A Nanobody Against a Bacterial 3-Hydroxyacyl-ACP Dehydratase, Change by Change

The target is a 3-hydroxyacyl-ACP dehydratase from Spirosoma, possibly one domain of it. Enzymes of this family remove water from the growing chain during fatty acid synthesis. Every structure and outcome below is computed; nothing has been measured in the laboratory.

Target sequence: MQPFLHQTGFYTIRTCTGDRQQLRATICFNRDHTIYAGHFPDRPITPGVCLYQLVKEIGMLGWQLPLRLLRAGSMKFLRLVPPTDPDIIVSLRADWTDETTVSVAATVQSGEHVAGKFQVVFSTLSYS

The site on the target centers on a strand running from Tyr11 to Asp19. Beside it lie Leu23, a short helical stretch from Leu61 to Trp63, and the loop residues Gly9, Arg20, Gln64 and Leu65. It offers threonine side chains, some greasy surface and exposed backbone. The binder is a nanobody, numbered sequentially along the chain shown, and it reaches this site with its three variable loops, CDR1, CDR2 and CDR3.

Starting binder: EVQLQASGGGLVQPGGSLRLSCAASGIIDSIMTMSWYRQAPGKQREVVATITLVGRTKYQDSVEGRFTISRDMAKNTVYLQMNSLKPEDTAVYFCNAKLFSGNGEQYWGQGTQVTVSS

Backbone model:
Amino acid sequence: MQPFLHQTGFYTIRTCTGDRQQLRATICFNRDHTIYAGHFPDRPITPGVCLYQLVKEIGMLGWQLPLRLLRAGSMKFLRLVPPTDPDIIVSLRADWTDETTVSVAATVQSGEHVAGKFQVVFSTLSYS
Amino acid sequence: EVQLQASGGGLVQPGGSLRLSCAASGIIDSIMTMSWYRQAPGKQREVVATITLVGRTKYQDSVEGRFTISRDMAKNTVYLQMNSLKPEDTAVYFCNAKLFSGNGEQYWGQGTQVTVSS
């Protein structure tokens, strides 16, 4: 799967550092993205599914690998995230169970507060 | 902005070796990949080798096994070790940084000449 939200300008990546075991990215959301027209013109809120997709895309871009969801252990949405929040940090920690399967613990932070937590398992195998 | 300073070119006999260096400065935490390109006289610039944030590498078929791209994270420097050089490797070599930005923003270093001649 391609990093759809990144490609359509839903967010921009300011920094991304890490290795095969961890990634840390800082990003900014685009308040003018069409998703926010549908997720409340008067009070835009980043949808929870978009926070998950953001985590997946940071992994795909940072590791330069496809990621296909195998299992979702947990997804927790702890705080609403307006698109105007300035300090969004996405952190991924990877536990590779084999060469093509990775268990990921991830957080999305807004400032000093955790807005989302995810425990998911991905496959890195691509379809032909 | 990212600034790239390439060095290490020169004149060498066929079969010889050279090591190119590319030092990066500026907003280096936004770099997704670093690459070496080359441009021979009368030809288009072509990618030779690429290294990703996490250290994965890819090579042009004609140089695989002879060239090695590597990175020193502490120095923010990427190297191209070129062994078993051939006259067809003669070109101006450029380093390139591609950023994580959505528009595919890139930065280029100045070229460094590599000449392989007997």

The first mutant carries two changes, S30W in CDR1 and V54I in CDR2. The binder's Ser30 sits only at the edge of the target's Arg14 and Thr15, while its Val54 packs against Asp19 and Trp63. How does the pair fare against the starting design, which is the current lead?

Prediction: it comes out far behind, and the lead stays unchanged. Neither new side chain is placed with confidence. Tryptophan is much bulkier than serine and may not fit at this edge, but the two changes are not separated.

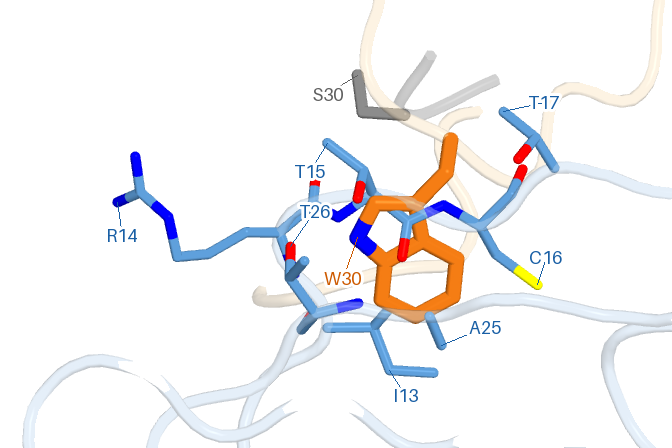
Close-up of S30W laid onto the earlier design's pose, with the old side chain gray, the new one orange and target residues including Arg14, Thr15 and Cys16 in blue. In every panel, a dashed line is a polar contact in that particular model; the text goes by what most predictions agree on, which may be fewer bonds.

Leu53 in the binder's CDR2 packs against the target's Cys16 and Thr17. What happens when L53F puts a larger, aromatic side chain there?

Prediction: the mutant ranks far worse, so leucine stays in the current lead. No reliable position emerges for Phe53. A likely reason is size, since phenylalanine needs more room than leucine.

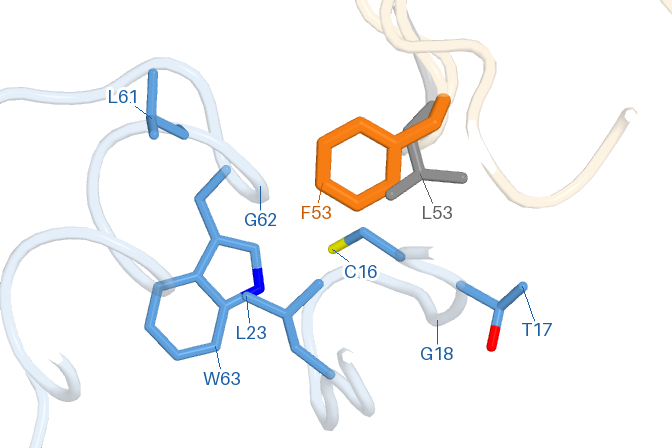
Close-up of L53F laid onto the earlier design's pose, with target residues including Cys16, Thr17 and Trp63.

The same binder position can go the other way. L53S replaces leucine, with its packing on the target's Cys16 and Thr17, by something small and polar. Is that tolerated?

Prediction: this change is expected to be very harmful, and the lead is kept. The model gives no dependable placement for Ser53. Serine has too little greasy surface to replace leucine's packing, which probably matters here.

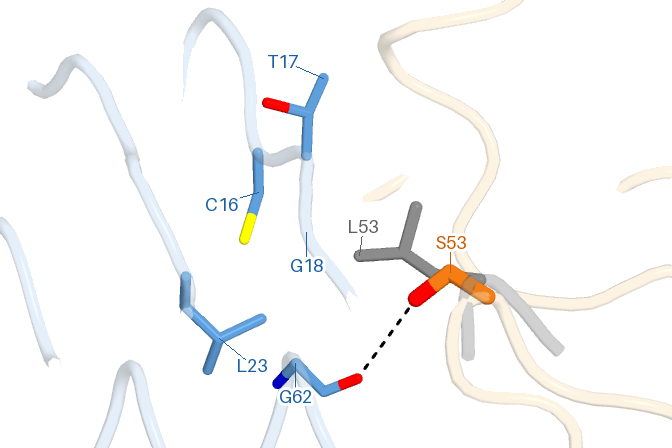
Close-up of L53S, with target residues including Cys16, Thr17 and Leu23.

Now CDR3. The binder's Phe100 packs on the target's Ile13, Cys16, Leu61 and Gly62, and its backbone hydrogen-bonds to His6. Gly102, nearby, only just reaches His6. What follows from making F100G and G102A together?

Prediction: binding is predicted to weaken greatly, and the current lead stands. Neither residue is confidently placed. F100G removes a large aromatic side chain from a greasy patch, a plausible cause, though G102A came with it and its share is unknown.

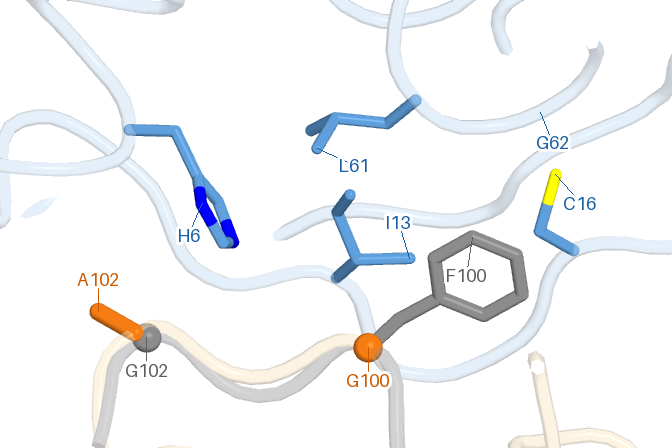
Close-up of F100G and G102A laid onto the earlier design's pose, with target residues including His6, Ile13 and Leu61.

The binder's Asp29, in CDR1, packs on the target's Thr15 and Thr17 and shares a backbone-to-backbone hydrogen bond with Cys16. The next mutant combines D29Q with G102T, the latter at the glycine on the fringe of His6. Does it help?

Prediction: it ranks far worse, and neither change is carried forward. Confidence in both new residues is lacking. Glutamine is longer than aspartate and uncharged, which may not suit this spot, but G102T could equally be to blame.

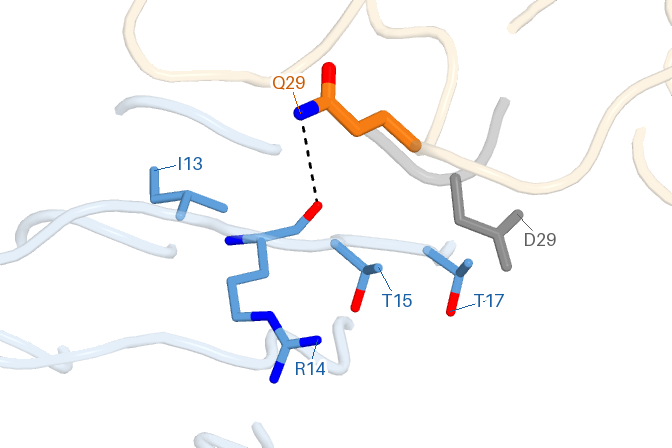
Close-up of D29Q, with target residues including Thr15 and Thr17.

What if Asp29 loses its side chain altogether while its neighbor gains a methyl group? This mutant pairs D29G with S30T; the old Asp29 packs on the target's Thr15 and Thr17, and Ser30 grazes Arg14 and Thr15.

Prediction: it comes out behind, though not by the widest of margins, and the lead holds. Thr30 gains hydrogen bonds to the backbone of Cys16 and Gly18, plus packing on Thr17, while Gly29 is left with only marginal contact. The whole pose shifts: the binder's Leu53 loses Cys16 and Thr17, and Val54 trades Asp19 for Arg20. The lost greasy packing may outweigh the new bonds.

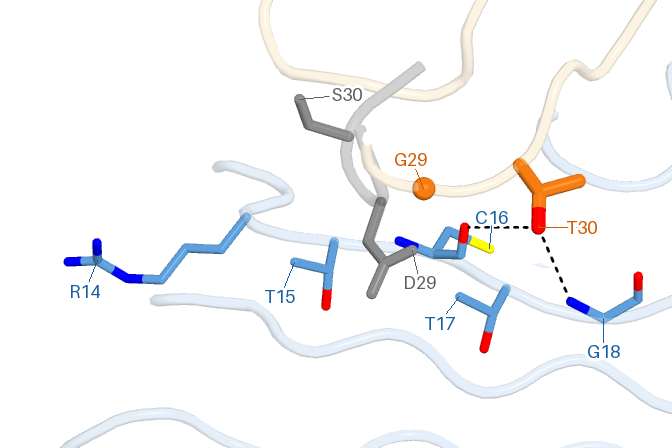
Close-up of D29G and S30T, with target residues including Thr15, Cys16 and Gly18.

Two conservative changes come next. D29E keeps the negative charge but lengthens the side chain that packs on the target's Thr15 and Thr17; L53V shortens the one that packs on Cys16 and Thr17. Are such mild swaps harmless?

Prediction: no, the mutant falls far behind and the current lead remains. Neither residue settles into a credible position. Both swaps alter side-chain size at a packed contact, a possible reason, but the pair cannot be untangled.

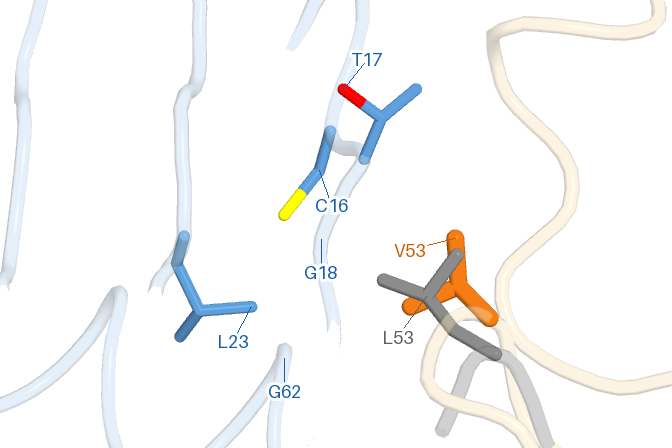
Close-up of L53V, with target residues including Cys16, Thr17 and Leu23.

D29G can also be tried alone. The binder's Asp29 contributes packing on the target's Thr15 and Thr17 as well as the backbone bond to Cys16. How much does the side chain matter?

Prediction: the change is expected to be harmful, so aspartate stays. Gly29 keeps the backbone hydrogen bond with Cys16 but loses the packing on both threonines. Since nothing else was altered, the loss of that side chain is the likely cause.

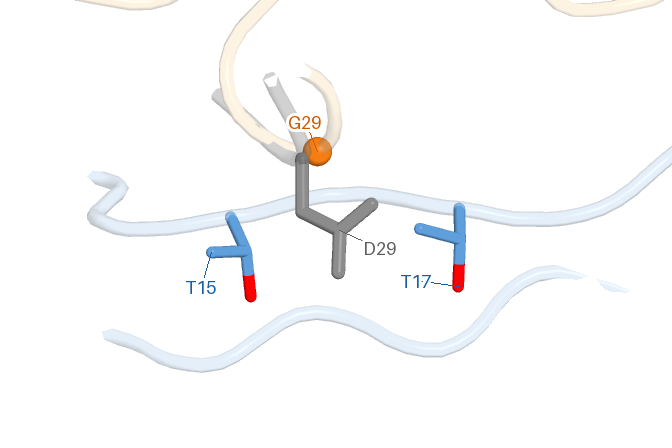
Close-up of D29G, with the target's Thr15 and Thr17.

Would the opposite charge do better beside those two target threonines? D29K swaps the binder's short, negative aspartate for a long, positive lysine.

Prediction: the mutant is predicted to bind much more weakly, and the lead is untouched. Lys29 has no trustworthy placement. The reversed charge, the extra length or both may be at fault.

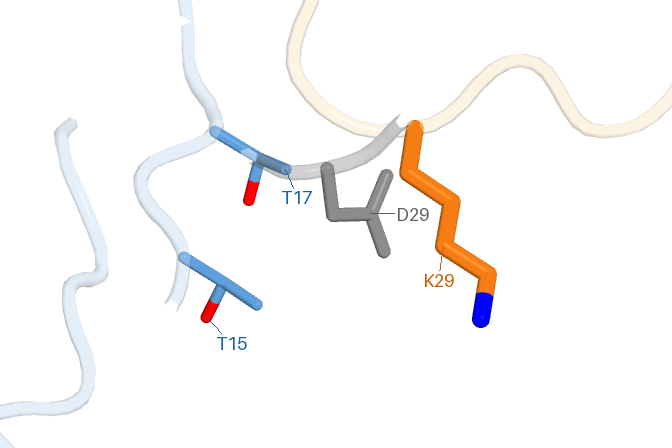
Close-up of D29K, with the target's Thr15 and Thr17.

An aromatic ring is another option. This mutant joins D29Y, at the aspartate packing on the target's Thr15 and Thr17, to S30G, at the serine skirting Arg14 and Thr15. Where does it rank?

Prediction: far below the current lead, which is retained. The model cannot place either residue convincingly. Tyrosine is much larger than aspartate, which may be a problem, although S30G's part stays unresolved.

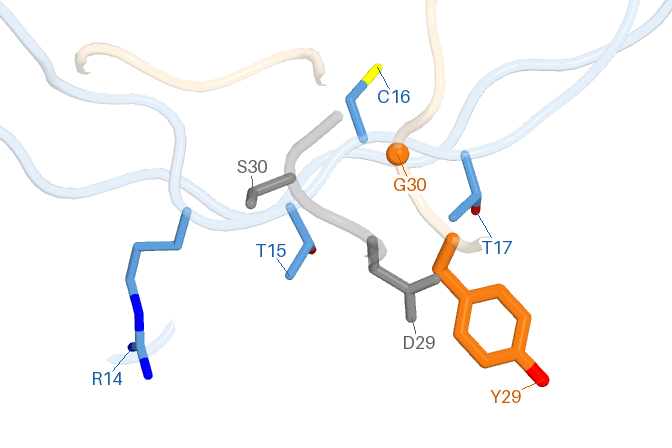
Close-up of D29Y and S30G, with target residues including Thr15, Cys16 and Thr17.

The binder's Met32 in CDR1 and Thr52 in CDR2 both pack on the target's Gln64. What do M32Q and T52S do together?

Prediction: the pair comes out ahead and becomes the current lead. The side chain of Gln32 hydrogen-bonds to the backbone of Leu61 and still packs on Gln64, while Ser52 retains only slight contact with Gln64. Glutamine's polar end can form a bond that methionine's greasy one is poorly suited to, which may help, but the two changes were not tested apart.

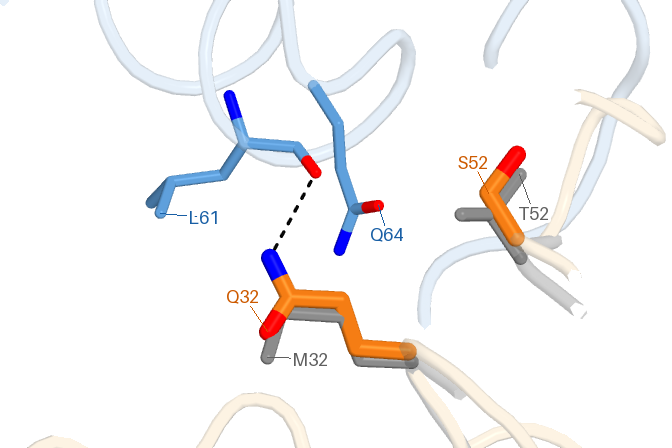
Close-up of M32Q and T52S, with the target's Leu61 and Gln64.

With Gln32 and Ser52 in place, L53F returns, now alongside S101T in CDR3. Leu53 still packs on the target's Cys16 and Thr17, and the binder's Ser101 lies at the margin of His6. Does the new background change the answer?

Prediction: the mutant ranks far worse, and the lead is unaltered. Neither side chain finds a confident position. L53F did as badly alone in the earlier background, so phenylalanine's size is again a fair suspicion; the effect of S101T is unknown.

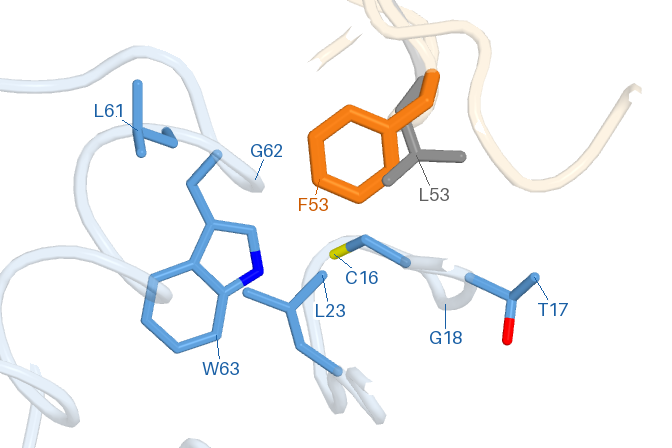
Close-up of L53F laid onto the earlier design's pose, with target residues including Cys16, Thr17 and Trp63.

Ser101 can be tested by itself. S101V places a greasy, branched side chain where the binder's serine has only slight contact with the target's His6. Is this peripheral position free to vary?

Prediction: the change is expected to be very harmful, and serine is kept. Val101 has no dependable pose. The old contact is too slight to explain so large a drop.

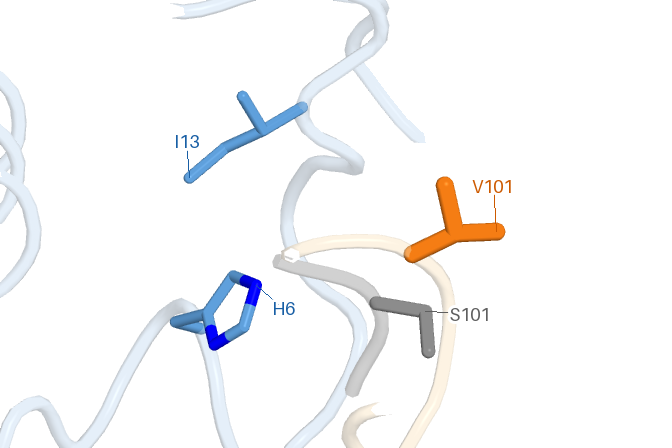
Close-up of S101V laid onto the earlier design's pose, with the target's His6 and Ile13.

Next door, the binder's Gly102 has no side chain and only a light touch on the target's His6. What does G102N add?

Prediction: the mutant is predicted to strengthen binding, and it takes over as the current lead. The side chain of Asn102 hydrogen-bonds to the backbone of His6 and Tyr11 and also packs on His6. Elsewhere, the binder's Arg56 gains a hydrogen bond to the backbone of Trp63. Asparagine's polar group probably suits the exposed backbone here.

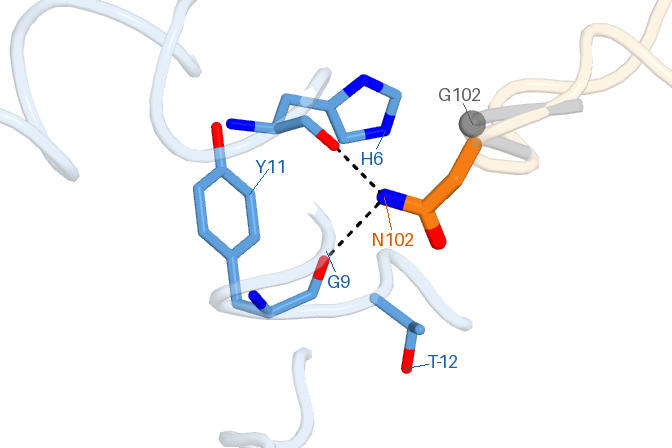
Close-up of G102N, with target residues including His6, Gly9 and Tyr11.

Is it the polarity of Asn102 that counts, or simply having a side chain there? N102V replaces the residue that bonds to the backbone of the target's His6 and Tyr11 with a greasy one.

Prediction: the mutant comes out far behind, so asparagine stays. Val102 still packs on His6, but both side-chain hydrogen bonds are gone. Valine cannot form them, which is the likely reason.

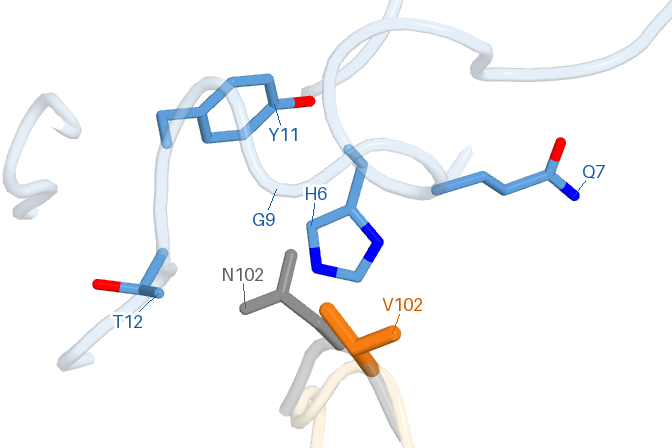
Close-up of N102V, with target residues including His6, Gly9 and Tyr11.

The best design overall carries M32Q, T52S and G102N, and it ranks far better than the starting design, with a confidently predicted interface.

Final binder: EVQLQASGGGLVQPGGSLRLSCAASGIIDSIQTMSWYRQAPGKQREVVATISLVGRTKYQDSVEGRFTISRDMAKNTVYLQMNSLKPEDTAVYFCNAKLFSNNGEQYWGQGTQVTVSS

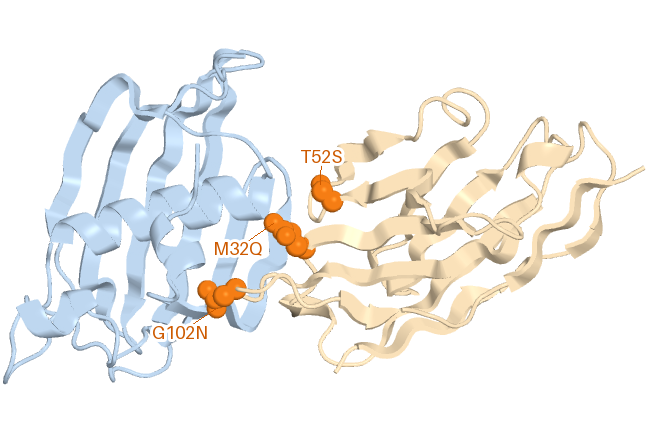
The whole final complex, with the target pale blue, the binder pale orange and the side chains that differ from the start shown as orange spheres.

What does this target want from a binder? The predictions favor a short, acidic side chain at position 29, against Thr15 and Thr17: glycine ranks worse and lysine far worse, while glutamine, glutamate and tyrosine also fail, though only in company with other changes. At position 53 they favor leucine against Cys16 and Thr17. Phenylalanine and serine each fail alone, and valine fails in a pair.

At position 102 a side chain that can hydrogen-bond to the backbone of His6 and Tyr11 is favored, and greasy valine is best avoided. Gln32 looks useful for its bond to the backbone of Leu61, but it arrived with Ser52, so the credit stays shared. Phe100 appears worth keeping for its broad greasy packing, with the doubt that its only replacement came with a second change. Arg56, which bonds to the backbone of Trp63 and Gln64, was never varied. Ser101 is best not made valine, even though the contacts do not say why, and bulk at position 30 remains a risk rather than a proven fault.